Editing a minibinder against RNA-dependent RNA polymerase 1 from Fagales

Target sequence: MYNIALHFGYQTSRESFSVLWKQENVFVEFDSKKRNLYFDFPYLSEKYKPEISYENIWQIQHHQPRGQAKNFLLIPLLGAPRIYVEDHTRHWVREVDFTSSCCIGQSSALCLEVPQKEQLPKFHGDFVSYKKNEGPFAQEDNHAELKS

Starting binder, 69 residues: MSEQLERILRPFFPSEEDLQEFRRLLERKRRAYAAAGIPPPGGPPLGDDREAEIERRPDGTLSIRPVPQ

The predicted pose of the binder on its target:
């Protein structure tokens, strides 16, 4: 899923999350074969992929702001993410925390800002691919299939 | 996991089956923590709270608060 805002940090209380490091326009996917959650984004001319094993995820908390078309997912972490960088041969290689103060490695939680509807910035007049998935998936088809 | 959370998470998974497998995994973990009496990391959730207000402060902090009374 694209266009996710990713915040690494820690909870200071039930009602406060301190952001150590933030990245916009992140791709996020749960890889069930590897059993990890991963993030993919460009940063300073490199491509980085932080990964979190399912073993380090015990819950996902959903928070919905009133009057906003956004959903927030707070994910407490049992261990620091593993960080990979794509090298010149397009292989993923393990990397140290590339943030200036080990912001990712010091994090004990992350928070995702999820748009309430899928928005694709690559919309063109002759290219409307996101629109063909706007059928009754949220109201009828997707929910009905989810229950089966 | 609530039905609303499942709906929000679905686009992050390649298939419905993968989402349901992950949901079952989290439920097993939640039960294991509760049975052991171990406090969850980061404290208890806001109770699957869909009523919390979230605000980005200028200093970069995210405030997660109930709707003001």
């Amino acid at each position: 899923m694209y266009n996710i805002a990713l915040h690494f940090g820690y909870q200071t209380s039930r009602e406060s999350f301190s952001v150590l490091w933030k990245q916009e326009n992140v791709f996020v996917e749960f890889d069930s074969k590897k059993r990890n959650l991963y993030f993919d984004f460009p940063y300073l001319s490199e491509k980085y992929k932080p990964e979190i094993s399912y073993e380090n995820i015990w819950q996902i908390q959903h928070h919905q702001p009133r009057g906003q078309a956004k959903n927030f997912l707070l994910i407490p972490l049992l261990g620091a993410p593993r960080i990979y960088v794509e090298d010149h041969t397009r292989h993923w290689v393990r990397e140290v925390d590339f943030t200036s103060s080990c912001c990712i490695g010091q994090s004990s939680a992350l928070c995702l800002e999820v748009p309430q509807k899928e928005q694709l910035p690559k919309f063109h007049g002759d290219f409307v691919s996101y629109k063909k998935n706007e059928g009754p998936f949220a109201q009828e088809d997707n929910h009905a299939e989810l229950k089966s | 996991m609530s039905e609303q959370l499942e709906r929000i998470l679905r686009p992050f998974f390649p298939s419905e089956e993968d989402l349901q497998e992950f949901r079952r995994l989290l439920e097993r973990k939640r039960r294991a923590y509760a049975a052991a009496g171990i406090p969850p990391p980061g404290g208890p959730p806001l109770g699957d709270d869909r009523e919390a207000e979230i605000e980005r402060r200028p200093d970069g902090t995210l405030s997660i608060r109930p709707v003001p009374q």

The binder's first helix lay against target M1, V28, F30, I60, L73 and V114. Its second helix covered target Y54, I57 and W58, a proline-rich loop ran past W58 and R14, and its last strand paired with target E15 and F17. Nothing here was measured; all structures and outcomes are computed. Each variant was built on the best design so far, the baseline, and compared with it.

With E6R and R50Q in place, predicted binding stayed level, and neither edit was kept. Binder position 6, in the first helix, had no stable contact with either charge, and loop position 50 only grazed the target around H62.

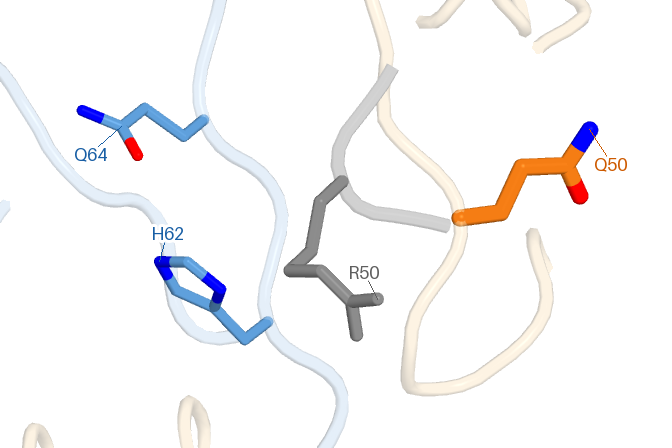
R50Q beside target H62 and Q64, with the old side chain gray, the new one orange and the target blue. Here and below, any dashes link polar atoms that lie close in one sampled model; some don't hold up in repeat predictions, and the text doesn't count them.

L5I, F22P and E53L together strongly disfavored predicted binding, leaving no reliable pose. Binder L5 had touched target I60, while F22 had packed against target F30, Y54 and I60. Proline removes that ring and a helical backbone hydrogen bond, making it the likeliest culprit.

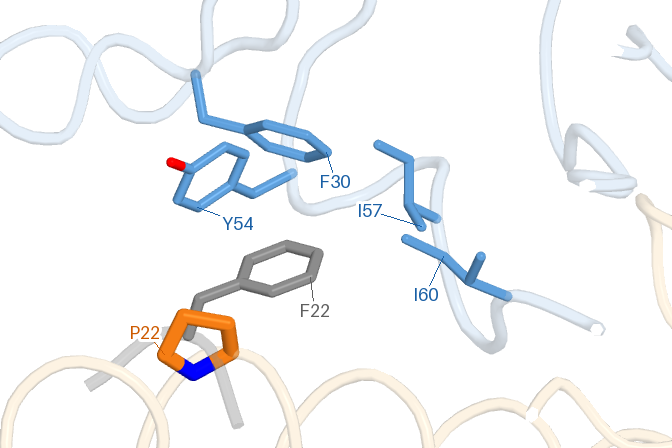
F22P laid onto the earlier pose, near target F30, Y54, I57 and I60.

Modelling placed L46E with A52S level with the baseline, which stayed. The pose shifted, binder loop position 46 lost its packing on target R14, and S52 hydrogen bonded to target H63. The loss and gain may have cancelled.

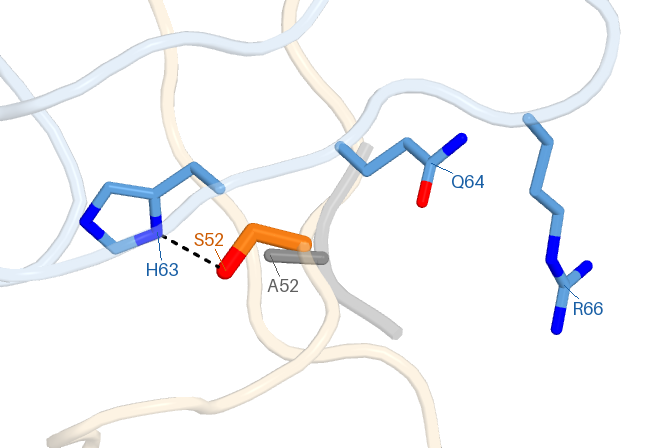
A52S beside target H63, Q64 and R66.

The predicted outcome for L5M, R10P and E51F was a large loss, with no trustworthy pose. Binder R10 had no stable target contact, but proline there could distort the first helix and displace its neighbors. Changing L5 may also have disturbed packing on target I60.

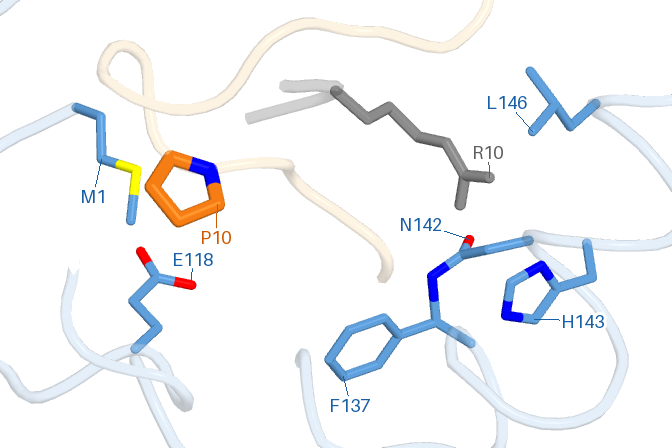
R10P laid onto the earlier pose, with target M1, E118 and F137 among the residues drawn.

With F12Y, P40K and T61W, predicted binding fell. The pose shifted, and binder Y12 kept the backbone hydrogen bond to target F30 but lost target V114. A hydroxyl may suit this greasy pocket poorly. Binder K40 still touched target W58, and W61 picked up target S18.

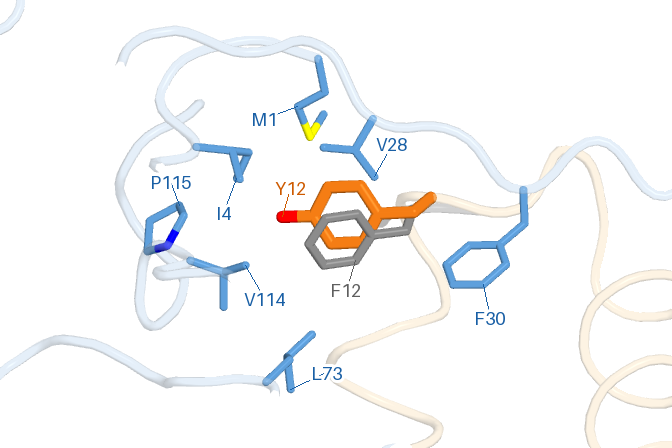
F12Y among target M1, I4, V28, F30 and V114.

I8K with F13Y strongly disfavored modelled binding, and no dependable pose emerged. Binder I8 had packed on target H62, N71 and L73, and F13 on target F30. Both edits put polar groups into packed positions, and burying lysine's charge was probably the costlier.

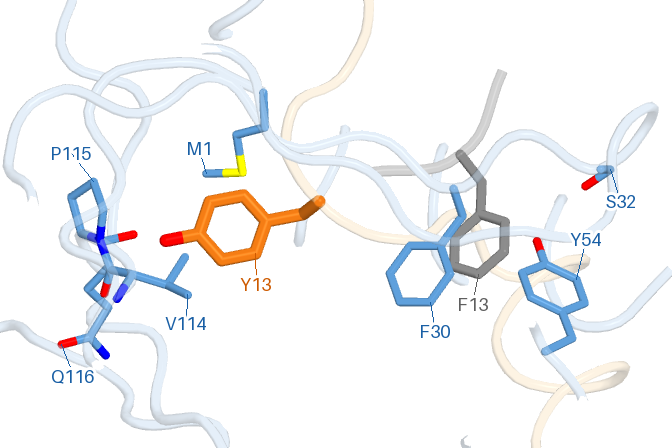
F13Y laid onto the earlier pose, near target F30, S32 and Y54.

The calculation put I8R with L26K far below the baseline, again without a reliable pose. Binder L26, in the second helix, had rested on target I57 and W58, so two hydrophobic contact residues became charged at once.

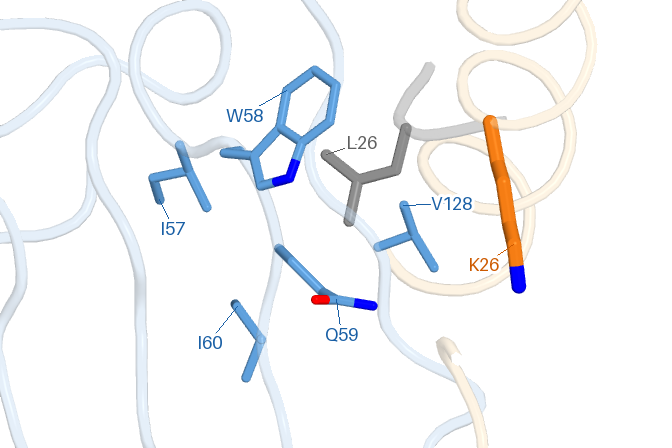
L26K near target I57, W58, Q59 and I60.

For I8V with F12M, the predicted outcome was a gain, and this became the baseline. Binder V8 kept target N71 and L73 and exchanged H62 for V114. M12 gave up target I4 but held the rest of the pocket and the backbone bond. Binder L5 now reached target H62, and L9 target F30, suggesting that slimmer hydrophobic side chains let the helix settle better.

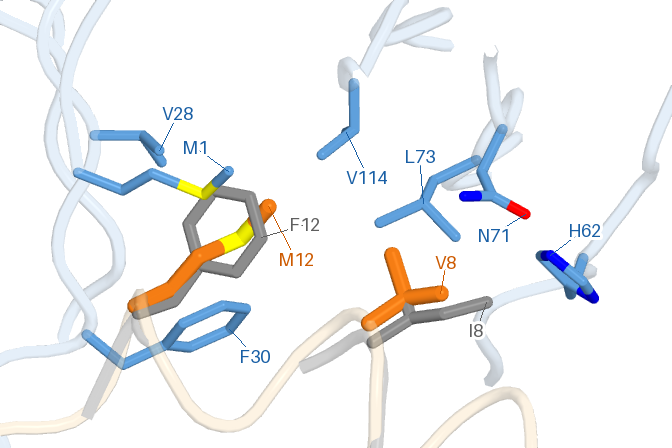
F12M and I8V against target M1, V28, F30, N71, L73 and V114.

With P11M and F22L, predicted binding dropped. Binder M11 touched target M1 as the proline had. L22 retained target F30 and Y54 but lost I60, so leucine may be too small to span that patch.

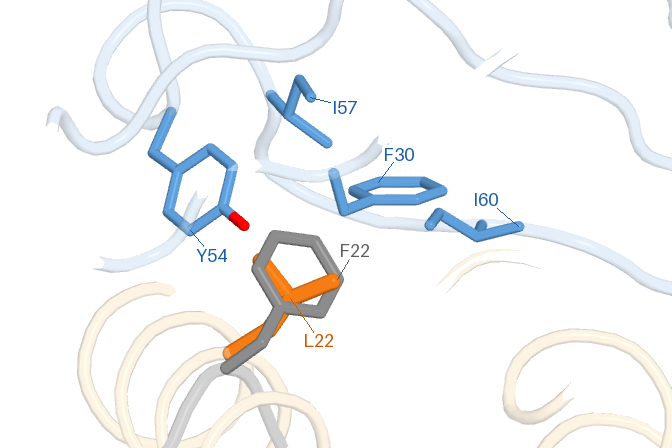
F22L among target F30, Y54, I57 and I60.

G47L, A52Q and I64S had a neutral influence on predicted binding and were not kept. Binder Q52 lost the backbone bonds alanine had made to target Q64 and R66. S64 stayed paired with target E15 but left H63, which binder L47 and I54 now touched, perhaps compensating.

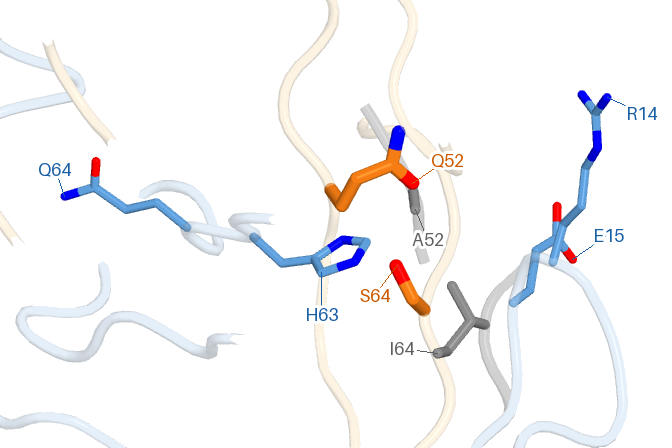
I64S and A52Q near target R14, E15, H63 and Q64.

Modelling placed V8R with M12Y far below the baseline. Binder R8 left target N71, L73 and V114 for H62 and a hydrogen bond to Q64, and Y12 also lost V114. All three variants with a positive charge at position 8 fared very badly, suggesting a need for a nonpolar residue, though each carried a second edit.

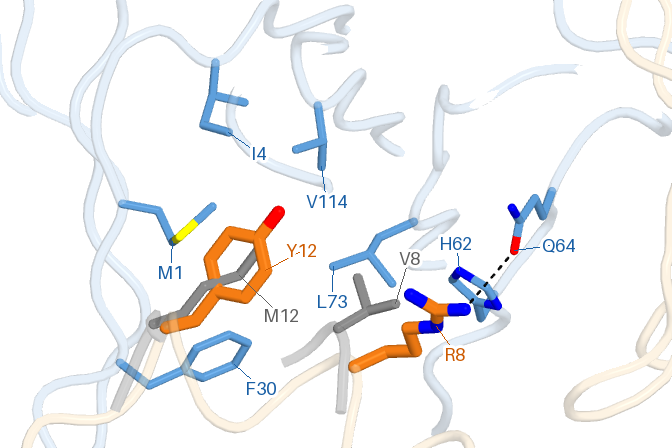
M12Y and V8R near target F30, H62, Q64, L73 and V114.

The computed outcome for P14A, R56H and L62I was a gain, and all three entered the baseline. Binder A14 lost the proline's contact with target E29. H56 gave up a salt bridge to target E113 and a hydrogen bond to H7, but also removed a positive charge near target K22. I62 lost target C111 while keeping H7, V19 and the pairing with F17. Relieved repulsion and a new salt bridge from binder E53 to target R66 may have helped, but the contacts don't settle it.

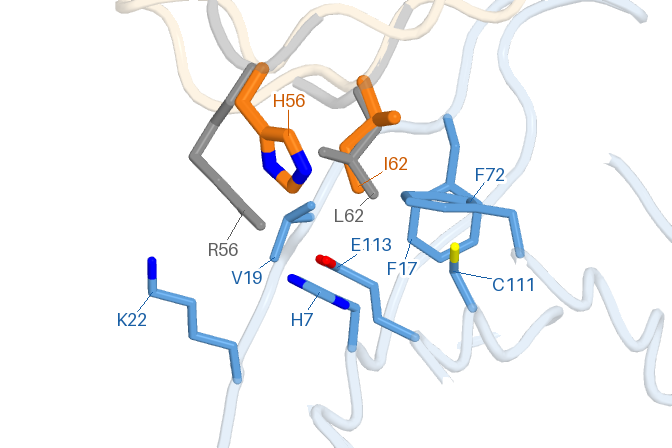
L62I and R56H near target H7, F17, V19, K22 and E113.

With Q4K, M12Y and G42L, predicted binding fell. Binder position 4 remained marginal, and L42 added loop packing on target Q11, Q59, Q61, L74 and P76. In the first helix, however, Y12 and P11 lost target M1, V8 lost V114, and L9 lost I60.

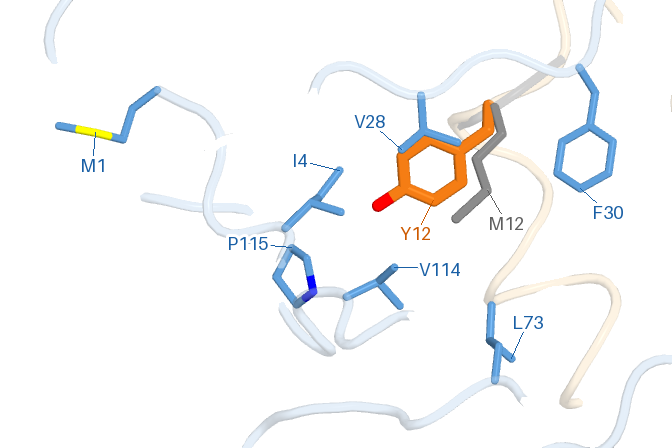
M12Y among target M1, I4, V28, F30 and V114.

P45D, H56I and P66E together disfavored predicted binding. Binder D45 traded target Q61 for W58 and a hydrogen bond to Q59, I56 packed on target F72, and E66 formed a salt bridge with target R14. Binder P41 lost its hold on target W58 and Q59, so removing a proline may have unsettled the loop.

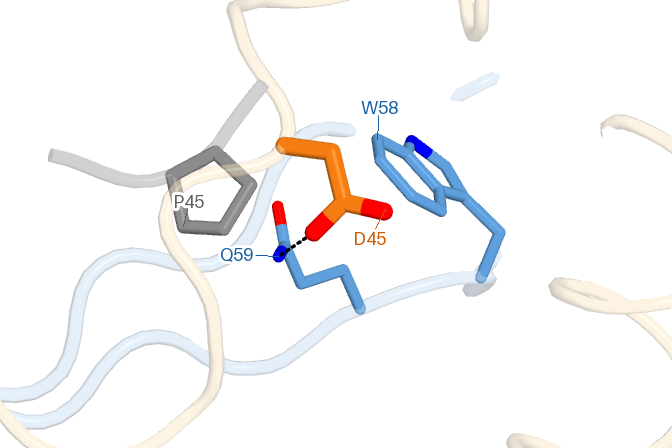
P45D near target W58 and Q59, with the old binder laid onto the new pose.

M12Y with G42L, this time without Q4K, also came out below the baseline in the model. The same first-helix contacts disappeared, so the earlier loss did not require Q4K. Tyrosine at binder position 12 had now appeared in four losing variants, which casts suspicion on it, although it was never tried alone.

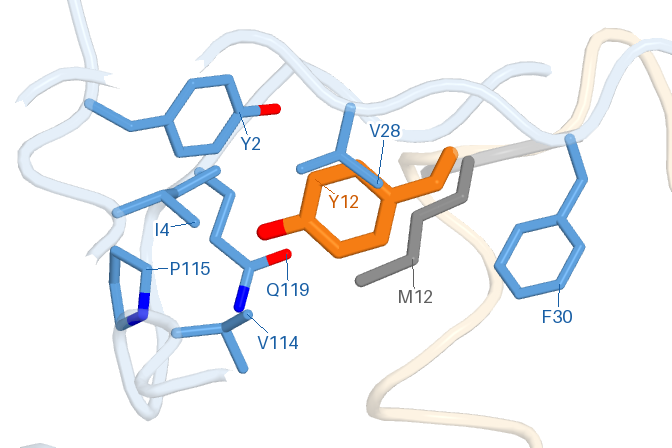
M12Y near target I4, V28, F30 and V114.

The predicted outcome for R10I, Y33I and H56K was a loss. Binder I10 extended the arginine's contact with target F123 to P121 and K122, and I33 still touched target W58. K56 restored the salt bridge to target E113 but sat near target K70. That repulsion, or a smaller side chain against W58, could have outweighed the additions.

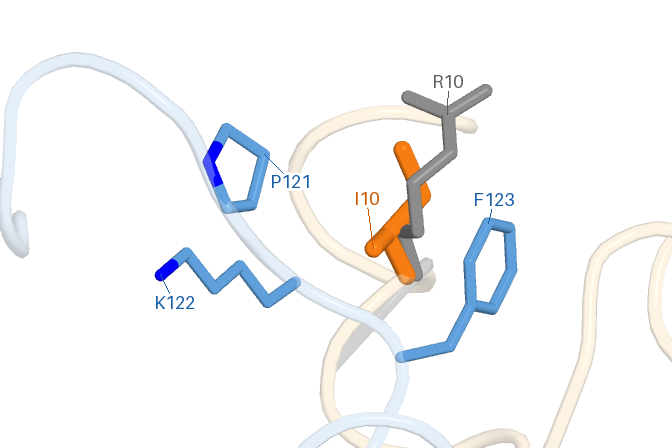
R10I against target P121, K122 and F123.

With P11A and M12F, predicted binding stayed level, and the baseline was retained. Binder A11 still touched target M1, and F12 regained target I4. The pocket apparently accepts phenylalanine or methionine, hinting that I8V mattered in the earlier gain.

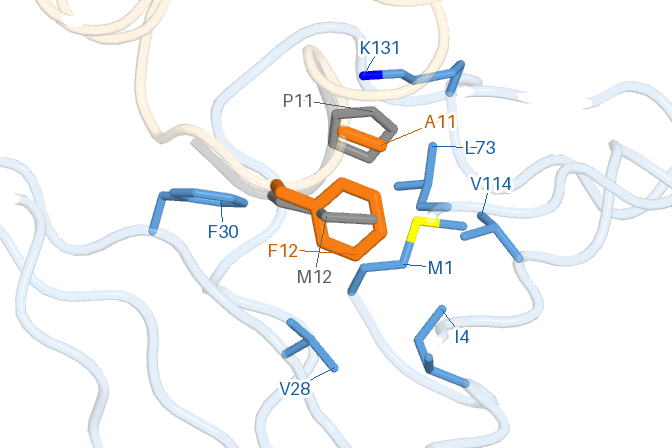
M12F and P11A near target M1, I4, V28, F30 and V114.

R10Q with V67R disfavored modelled binding. Binder Q10 lost target F123, and R67 put a positive charge beside target R66, where valine had packed. Either could explain the decline.

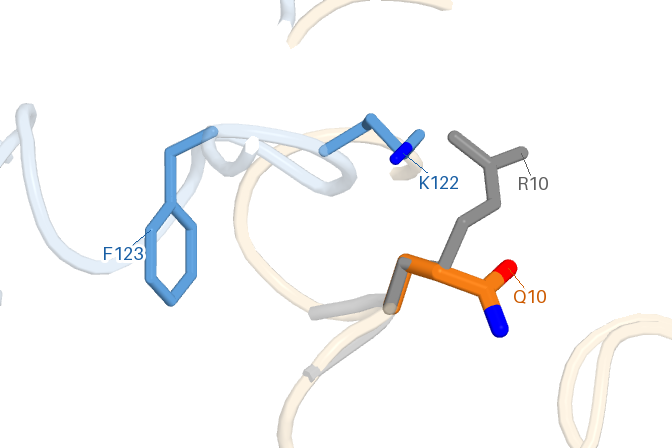
R10Q near target K122 and F123.

The best design carried I8V, F12M, P14A, R56H and L62I. It was predicted to bind far better than the start, with a confidently modelled interface.

Final binder: MSEQLERVLRPMFASEEDLQEFRRLLERKRRAYAAAGIPPPGGPPLGDDREAEIEHRPDGTISIRPVPQ

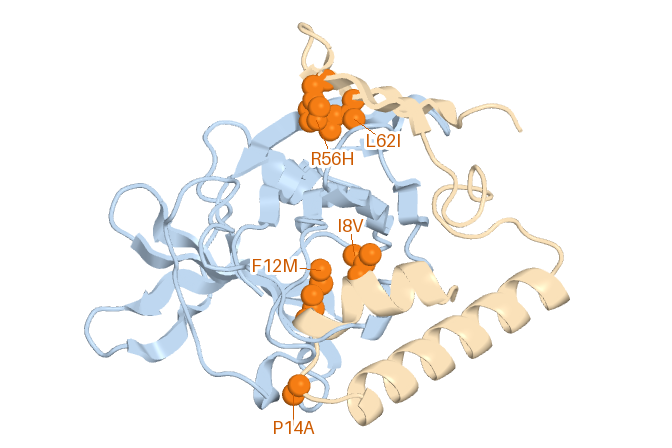
The final complex, with the target pale blue, the binder pale orange and the side chains changed from the start as orange spheres.

Since edits always came in groups, preferences at single positions are inferences. The predictions favor a nonpolar face on the binder's first helix: leucines at 5 and 9 against target I60, a small hydrophobic residue at 8 against target L73 and V114, and methionine or phenylalanine at 12 against target V28 and F30. On the second helix, they favor keeping F22 across target F30, Y54 and I60, with L26 and Y33 on target W58. The best design also held target Q59 through its proline-rich loop and paired binder I62 and I64 with target F17 and E15, without needing a salt bridge from position 56.

The predictions argue against positive charge at binder position 8, tyrosine at 12, proline at 10 or 22 and, more tentatively, positive residues beside target K22, R66 or K70. Extra contacts in the loops did not rescue variants whose first helix had lost its packing.